# Nanobody design against a bacterial MoaD/ThiS family protein

The target was a bacterial protein of the MoaD and/or ThiS family.

Target sequence: MADTETTIRIPTQLRTLTGGQEEVKAQGATVAEIIEHLERAHPGIRARLLDDKGVRRFVNIFVGDEDIRFLDGLATPLKTGDQITIVPAIAGGA

Starting nanobody, numbered sequentially along the chain: QVQLQESGGGLVQAGGSLRLSCTASGRSFSTYDMGWFRQAPGKEREFVATVTAFGSLTDYADSVKGRFTISRDNAKNTVYLQMNSLKPEDTAVYYCAASRNFLFDDPSEVDYWGQGTQVTVSS

Backbone model:
């Protein structure tokens, strides 16, 4: 509750995990914390975003208009008004 | 070789405190949830506490809530269990555990186990 609340835009491919919602809210001071809180609220979503090495290469995560790979990665800090967008990359198959 | 190594166990009087540590080697566990389980003689291994990979969420067995605190330091590849107000029924071998499963609380979910450290609480 002391953490920043952030709006996360959910790609169509993941909306079955969010009950069809295009946007959800989660709290967290960093992208990593947001993903952990998203998983609590929407079970299964963390596995679609992360693997044992970090963010899956078929997934891009943006804070505002910047891919977190060009920021601090999962440690990227969030502030009030920030928006996260999850974008799947084109992959061969399921 | 992947290993989880516990330390900090020992003999303590009831009402006392201990801090357990578990250091991982051989690979990074930074995207693994980490936890502690315990096993008393003649009993099944039971859940104690779990913490998410990045430390933002925790869960505890009801029997230890308010007395035990799990935490982790990913820079040191280490997870901790602070055990306060210890009781004789806390006597067990304590095992560190790692899992890719979110806030795991069942031994069947564990991907890697530690060797265990004995905690003995005398009355």
């Amino acid at each position: 509750m002391a953490d920043t609340e952030t709006t996360i835009r959910i790609p169509t491919q993941l909306r079955t995990l969010t009950g069809g919602q295009e946007e959800v809210k989660a709290q967290g001071a960093t992208v990593a914390e947001i993903i952990e809180h998203l998983e609590r609220a929407h079970p299964g979503i963390r596995a679609r975003l992360l693997d044992d090495k970090g963010v899956r290469r078929f997934v891009n995560i943006f804070v505002g208009d910047e891919d977190i790979r060009f920021l601090d990665g999962l440690a990227t800090p969030l502030k009030t008004g920030d928006q996260i967008t999850i974008v799947p990359a084109i992959a061969g198959g399921a | 070789q992947v290993q989880l190594q516990e330390s900090g166990g020992g003999l303590v009087q009831a009402g006392g405190s201990l801090r357990l540590s578990c250091t991982a080697s051989g690979r990074s566990f930074s995207t693994y949830d980490m936890g502690w389980f315990r096993q008393a003689p003649g009993k099944e291994r039971e859940f104690v506490a779990t913490v998410t990979a990045f430390g933002s969420l925790t869960d505890y067995a009801d029997s230890v809530k308010g007395r035990f605190t799990i935490s982790r330091d990913n820079a040191k590849n280490t997870v901790y269990l602070q055990m306060n107000s210890l009781k004789p029924e806390d006597t067990a071998v304590y095992y560190c555990a790692a899992s890719r499963n979110f806030l795991f609380d069942d031994p069947s979910e564990v991907d890697y186990w530690g060797q265990g450290t004995q905690v003995t609480v005398s009355s």

Every structure and binding effect described here came from computation, not from measurement.

## CDR1 and CDR2 against the target's acidic residues

Let's begin with a design that made three mutations in the nanobody: T31S, T52S and A53Q. It ranked higher than the starting sequence.

In CDR1, Thr31 had donated hydrogen bonding to the backbone of the target's Asp51 and Asp52, whereas serine only rested against Asp52. The nanobody's Arg100 also lost touch with target Asp51. In CDR2, Ser52 kept the threonine's hydrogen bond and close contact with target Glu36. The new interaction came from Gln53, which retained the alanine's backbone hydrogen bond to Glu36 and added one to target Arg46. An amide is a good partner for arginine, so that was a plausible source of the gain, although the mutations came as a package. All three were carried forward in what became the incumbent, the best design so far.

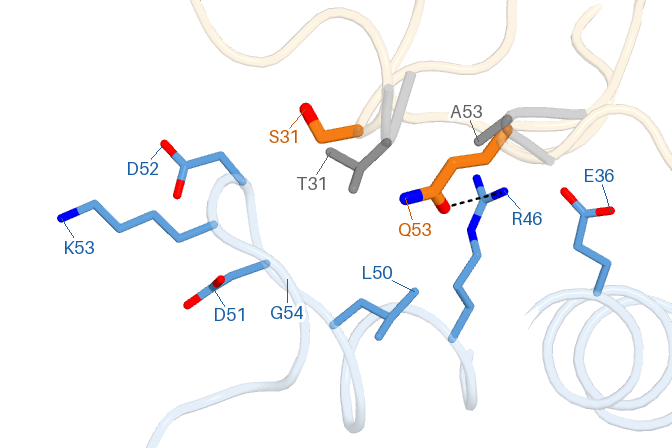
T31S and A53Q near target Glu36, Arg46, Asp51 and Asp52, with old side chains in gray, new ones in orange and target residues in blue. Throughout, dashed lines are the polar contacts of just the one model drawn; only those that persist from model to model count as bonds in the text.

The next design added S28N, D33F and S56Y, and it ranked far lower than the incumbent. No reliable binding arrangement emerged, so we can reason only from what was removed. The nanobody's Ser28 had merely grazed target Asp52. Its Asp33, however, had formed a salt bridge with target Arg46, which phenylalanine cannot do. Ser56 had sat against target Glu33 and hydrogen-bonded to Glu36, in a spot where tyrosine may have been too large. Either of those last two changes could have been responsible.

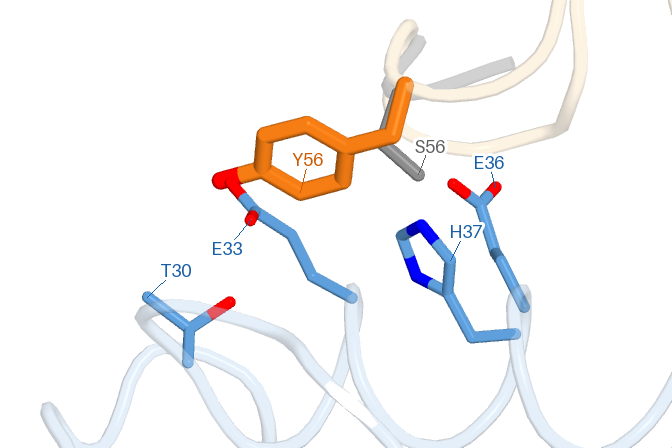
S56Y near target Glu33, Glu36 and His37, with the variant superimposed on the earlier design's pose.

## Around the target's Arg40

S28Y, L57Q and F102N, made together, were predicted to be severely damaging, and again the complex could not be modelled with confidence. Position 28 lay at the fringe of the interface, but look at the other two. Leu57 in CDR2 had lain against the target's Glu36, His37 and Arg40, and Phe102 in CDR3 against its Glu39, Arg40 and Arg46. Long charged side chains have greasy stems that a hydrophobic residue can cover. Putting polar amides at both positions probably gave up that cover, though this design could not apportion the blame.

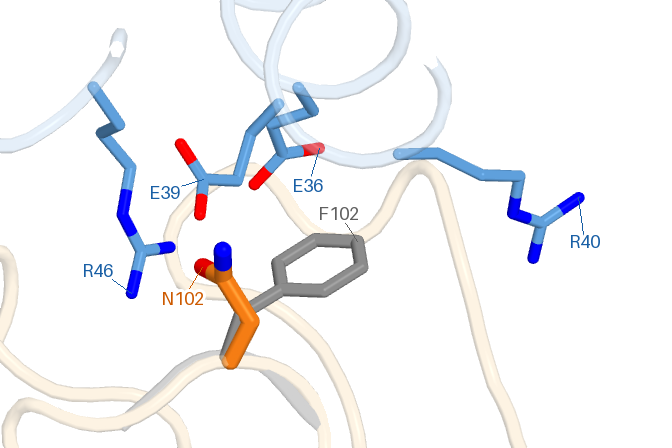
F102N overlaid on the earlier design's pose, among target Glu36, Glu39, Arg40 and Arg46.

What about L57F by itself? It too ranked far lower, with no dependable placement on the target. Phenylalanine is hydrophobic like leucine, so greasiness alone was evidently not enough. The surface formed by target Glu36, His37 and Arg40 may have suited a branched chain better than a flat ring, at least with the surrounding nanobody residues as they stood.

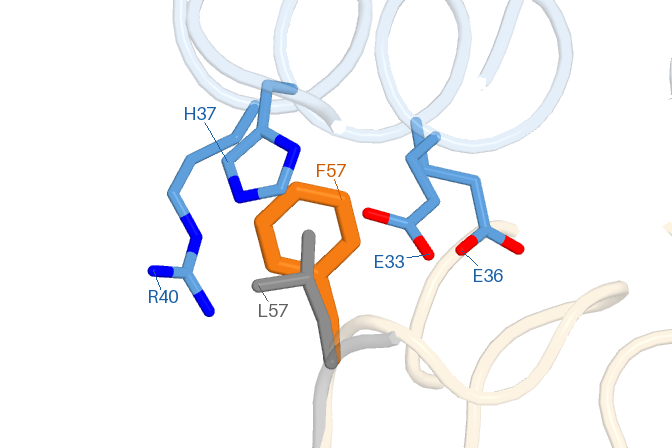
L57F beside target Glu33, Glu36, His37 and Arg40, with the variant placed on the earlier design's pose.

With N101R, in CDR3, the modelled interaction got stronger. Asparagine had only brushed the target's Arg46, and arginine did no more, so the contacts offered no explanation. The extra positive charge might have complemented the target's acidic residues from a distance, or the mutation might have influenced the shape of the loop. Arg101 joined the incumbent.

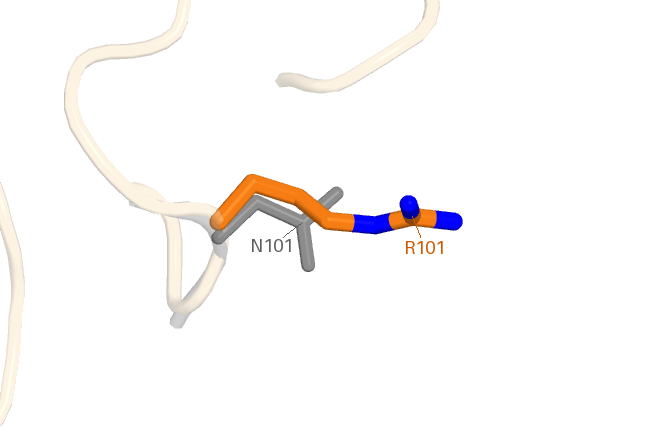
N101R, with no target residue near enough to be drawn.

## The tip of CDR2

G55R was expected to reduce affinity sharply, and it left no convincing model of the complex. The nanobody's Gly55 had made only glancing contact with target Glu36, and you might think an arginine there could reach for a salt bridge. But glycine needs very little room and allows backbone angles that other residues resist. Its likely job was to let the loop turn while its neighbours gripped Glu36.

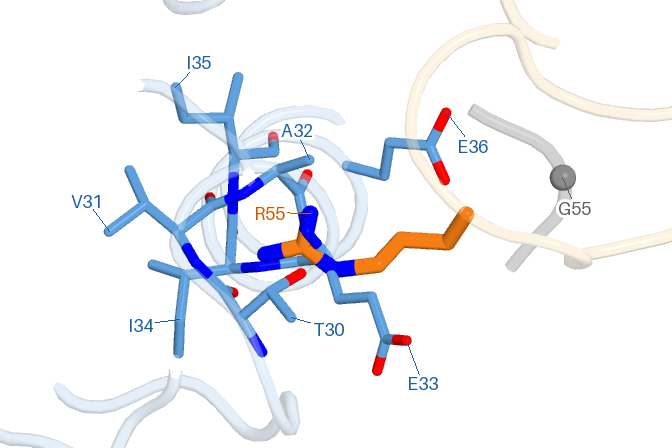
G55R along the target stretch from Thr30 to Glu36, with the variant superimposed on the earlier design's pose.

One position back, F54H ranked far below the incumbent. Phe54 had nestled against the target's Ala32, Glu36, Leu50 and Leu74, a largely hydrophobic patch, while its backbone hydrogen-bonded to Glu36. Histidine keeps a ring, but a smaller and more polar one, and with it the nanobody had no well-defined position. The inference was that this patch wanted a substantial nonpolar surface.

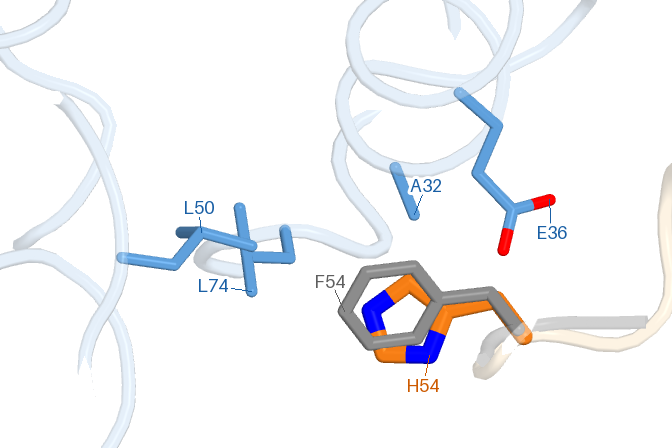
F54H overlaid on the earlier design's pose, facing target Ala32, Glu36, Leu50 and Leu74.

Then came F54W, S56T and L57F together, and the modelled interaction got weaker. Trp54 reached the same target residues as the phenylalanine had. Thr56 kept its hydrogen bonding to target Glu36, but leaned on Glu36 in place of Glu33. Phe57 covered target Glu36, His37 and Arg40, just as leucine had. Elsewhere in the nanobody, Ser31 gained a hydrogen bond to the backbone of target Asp52 and Arg100 regained contact with Asp51, while Ser52 no longer pressed against Glu36.

Notice that Phe57 was accommodated here, although it had not been on its own in the earlier incumbent. Its effect seemed to depend on context. Three larger side chains may have fitted less comfortably, but the contacts did not clearly account for the decline.

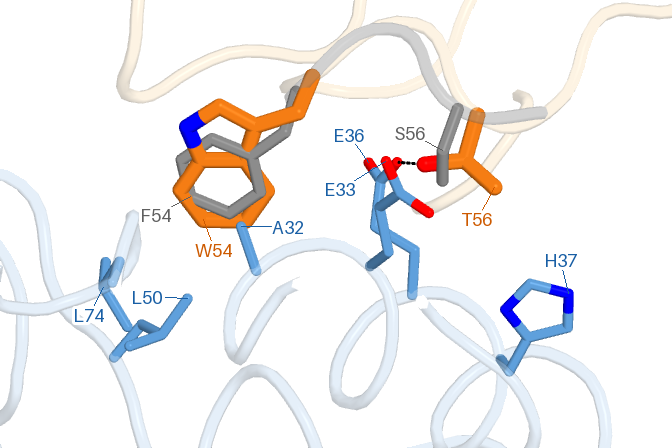
F54W and S56T with target Ala32, Glu33, Glu36, His37, Leu50 and Leu74.

## CDR3 and its surroundings

F102N, this time alone, was predicted to be very damaging. In the incumbent, the nanobody's Phe102 had rested on target Glu39 and Arg40, and with asparagine no trustworthy complex was found. So this mutation could do great harm without its earlier companions. A short amide presumably could not replace the broad face that the ring had offered those side chains.

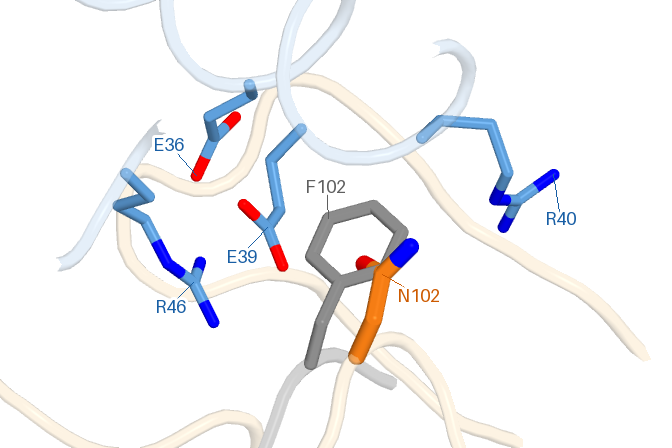
F102N with target Glu36, Glu39, Arg40 and Arg46.

Further along the loop, D105R was expected to enhance affinity. Neither the aspartate nor the arginine made any persistent contact with the target, so there was no new bond to point to. Like N101R, the mutation made CDR3 more positive, which would fit a long-range attraction to the target's acidic residues, but that remained a conjecture. Arg105 was kept in the new incumbent.

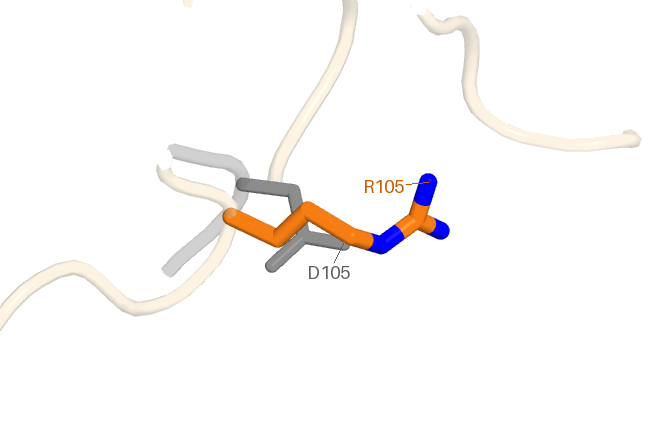
D105R, with no target residue within drawing range.

F102R put an arginine in the same loop, and it ranked far lower. The nanobody's Phe102 had been lying against target Glu39, Arg40 and Arg46, and its replacement could not be docked convincingly. Arginine might in principle have paired with Glu39, but it would also have brought positive charge up against two target arginines while removing the ring. Whatever charge contributed elsewhere in CDR3, it was apparently no substitute for nonpolar packing here.

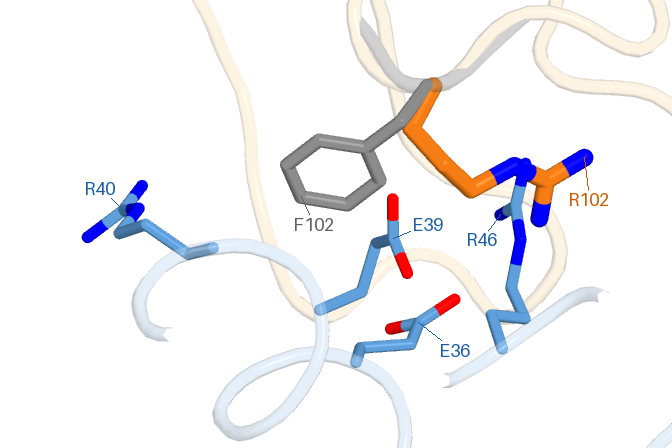
F102R among target Glu36, Glu39, Arg40 and Arg46, with the variant placed on the earlier design's pose.

## The polar contacts with Glu36 and Arg46

Back in CDR2, Q53L was expected to hurt considerably. Leucine kept the backbone hydrogen bond to target Glu36 and still touched Arg46, but it could not hydrogen-bond to that arginine as glutamine had. The nanobody's Ser52 also lost its snug contact with Glu36. In CDR1, Arg27 picked up a salt bridge to target Asp52 and Ser31 a hydrogen bond to that residue's backbone, yet these did not compensate. Because this was a single mutation, it gave good reason to think that the polar tip of Gln53 mattered.

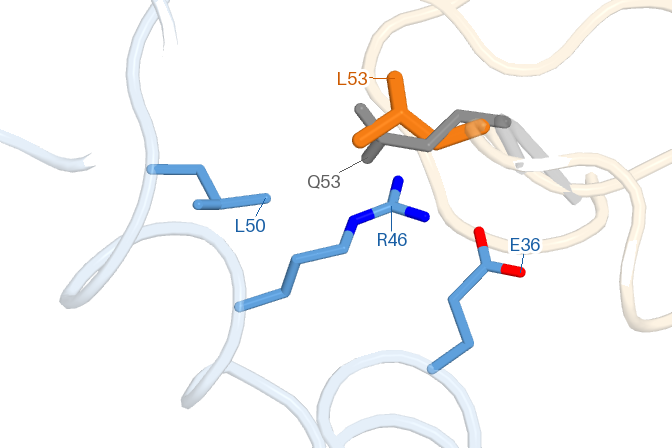
Q53L near target Glu36, Arg46 and Leu50.

Next door, S52N ranked far lower and yielded no credible bound structure. The nanobody's Ser52 had hydrogen-bonded to target Glu36 at close quarters, as the original threonine had. Asparagine can donate hydrogen bonds too, but its donor sits farther from the backbone, on a bulkier group. The site seemed to call for a short side chain with a hydroxyl.

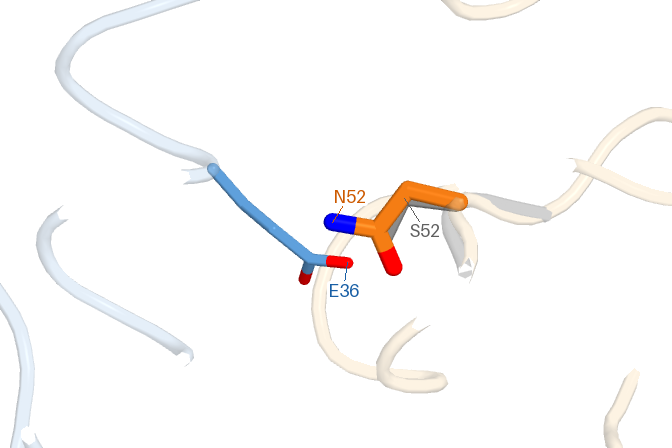
S52N beside target Glu36, with the variant superimposed on the earlier design's pose.

S31G, G55N and R100H touched all three CDRs, and the modelled interaction got much weaker. A complex still formed, but a sparser one. Gly31 lost the serine's contact with target Asp52, while Asn55 skimmed Glu36 much as glycine had. His100 only brushed target Arg46, without the backbone hydrogen bond that Arg100 had made, and Gln53 lost its hydrogen bond to Arg46 as well. The loosened hold on that arginine was a likely cause, though it could not be assigned to one mutation.

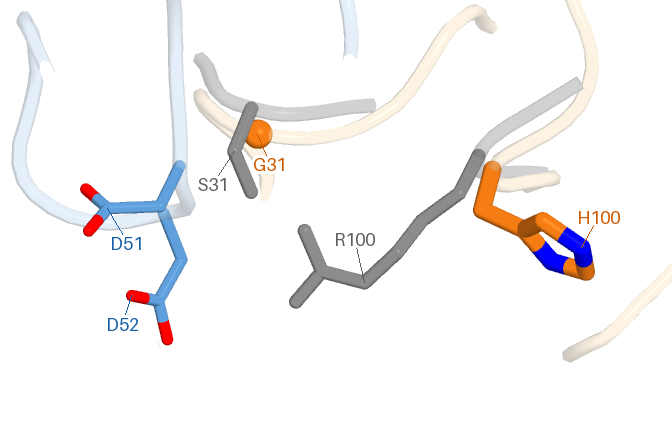
R100H and S31G near target Asp51 and Asp52.

The combination of S52E, F54Y and G55D was predicted to be highly damaging, with no clear binding mode. Each mutation raised a chemical concern. Glu52 replaced a hydrogen-bond donor to target Glu36 with a like charge, and Asp55 put another acid nearby while removing the glycine. Tyr54 added a hydroxyl to the ring that had faced target Ala32, Leu50 and Leu74. Repulsion from Glu36 was a reasonable suspect, but the tyrosine's own effect remained unknown.

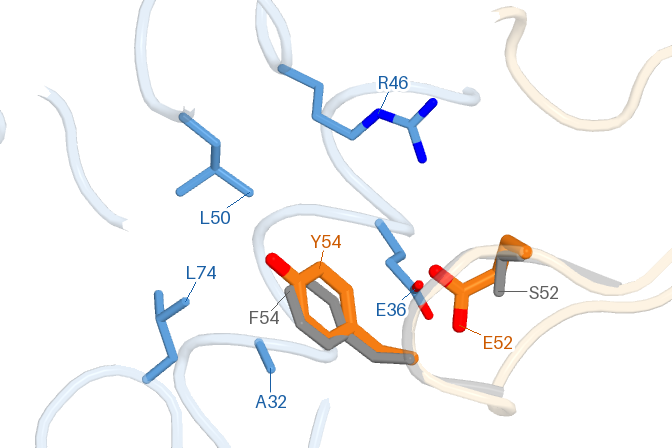
F54Y and S52E overlaid on the earlier design's pose, with target Ala32, Glu36, Arg46, Leu50 and Leu74.

## The hydrophobic pair in CDR3

L103G ranked far lower than the incumbent. The nanobody's Leu103 had made only a light contact with target Arg40, and glycine made no lasting contact at all. More telling, the neighbouring Phe102 came away from target Arg46. Leucine probably helped hold the loop so that the ring sat properly, and a flexible glycine would have withdrawn that support.

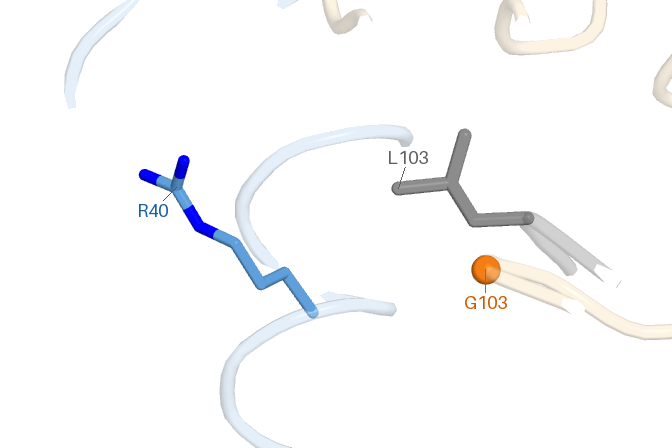
L103G near target Arg40.

F102V was expected to reduce affinity substantially. Here the complex could be modelled, and it showed what had gone: valine still touched target Glu39 but fell short of Arg40 and Arg46. The nanobody's Arg100 gained a salt bridge to target Asp52, while Ser31 lost contact with that residue. Together with the asparagine and arginine variants, this suggested that position 102 needed the breadth of the ring as well as its nonpolar character.

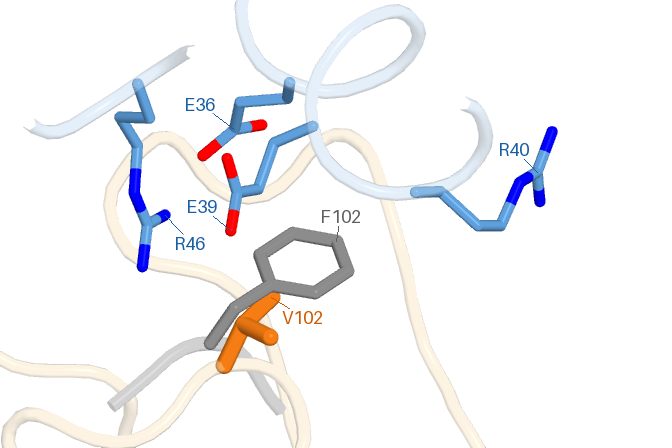
F102V with target Glu36, Glu39, Arg40 and Arg46.

## What this target wanted from a binder

The best design overall carried T31S, T52S, A53Q, N101R and D105R. It ranked far higher than the starting nanobody, and its interface was predicted with confidence.

Final sequence: QVQLQESGGGLVQAGGSLRLSCTASGRSFSSYDMGWFRQAPGKEREFVATVSQFGSLTDYADSVKGRFTISRDNAKNTVYLQMNSLKPEDTAVYYCAASRRFLFRDPSEVDYWGQGTQVTVSS

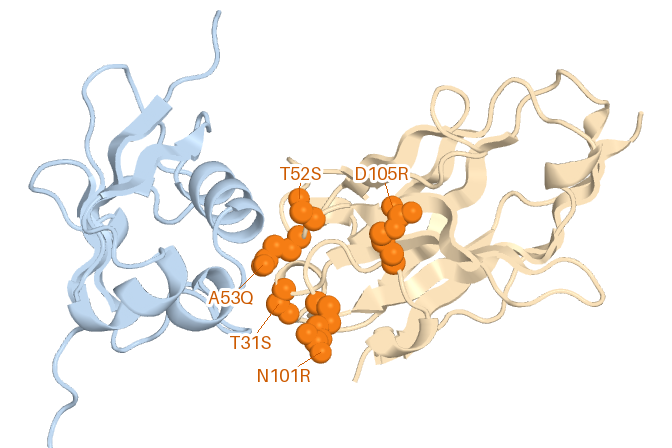
The whole final complex, with the target in pale blue, the nanobody in pale orange and the side chains that differ from the start as orange spheres.

So what did the predictions favor? First, they favored a close polar grip on the target's Glu36, supplied by a small hydroxyl at nanobody position 52, by Ser56 and by the CDR2 backbone, with glycine retained at 55. Second, they favored partners for the target's Arg46: the acid of Asp33, the amide of Gln53 and the backbone of Arg100. Of these three positions, only 53 was tested alone. At the edge, Ser31 kept contact with target Asp52.

Third, they favored well-fitted hydrophobic side chains. Phe54 covered the target patch of Ala32, Leu50 and Leu74, and Leu57 lay across Glu36, His37 and Arg40. Phe102 spanned target Glu39, Arg40 and Arg46, apparently supported by Leu103. Arginines at nanobody positions 101 and 105 were also predicted to be advantageous, for reasons the contacts did not reveal.

The predictions argued against a polar ring at 54, a small or polar residue at 102, leucine at 53 and glycine at 103. They also discouraged extra bulk in the rest of CDR2 at positions 52, 55 and 57 and, less certainly, acidic side chains facing the target's Glu36.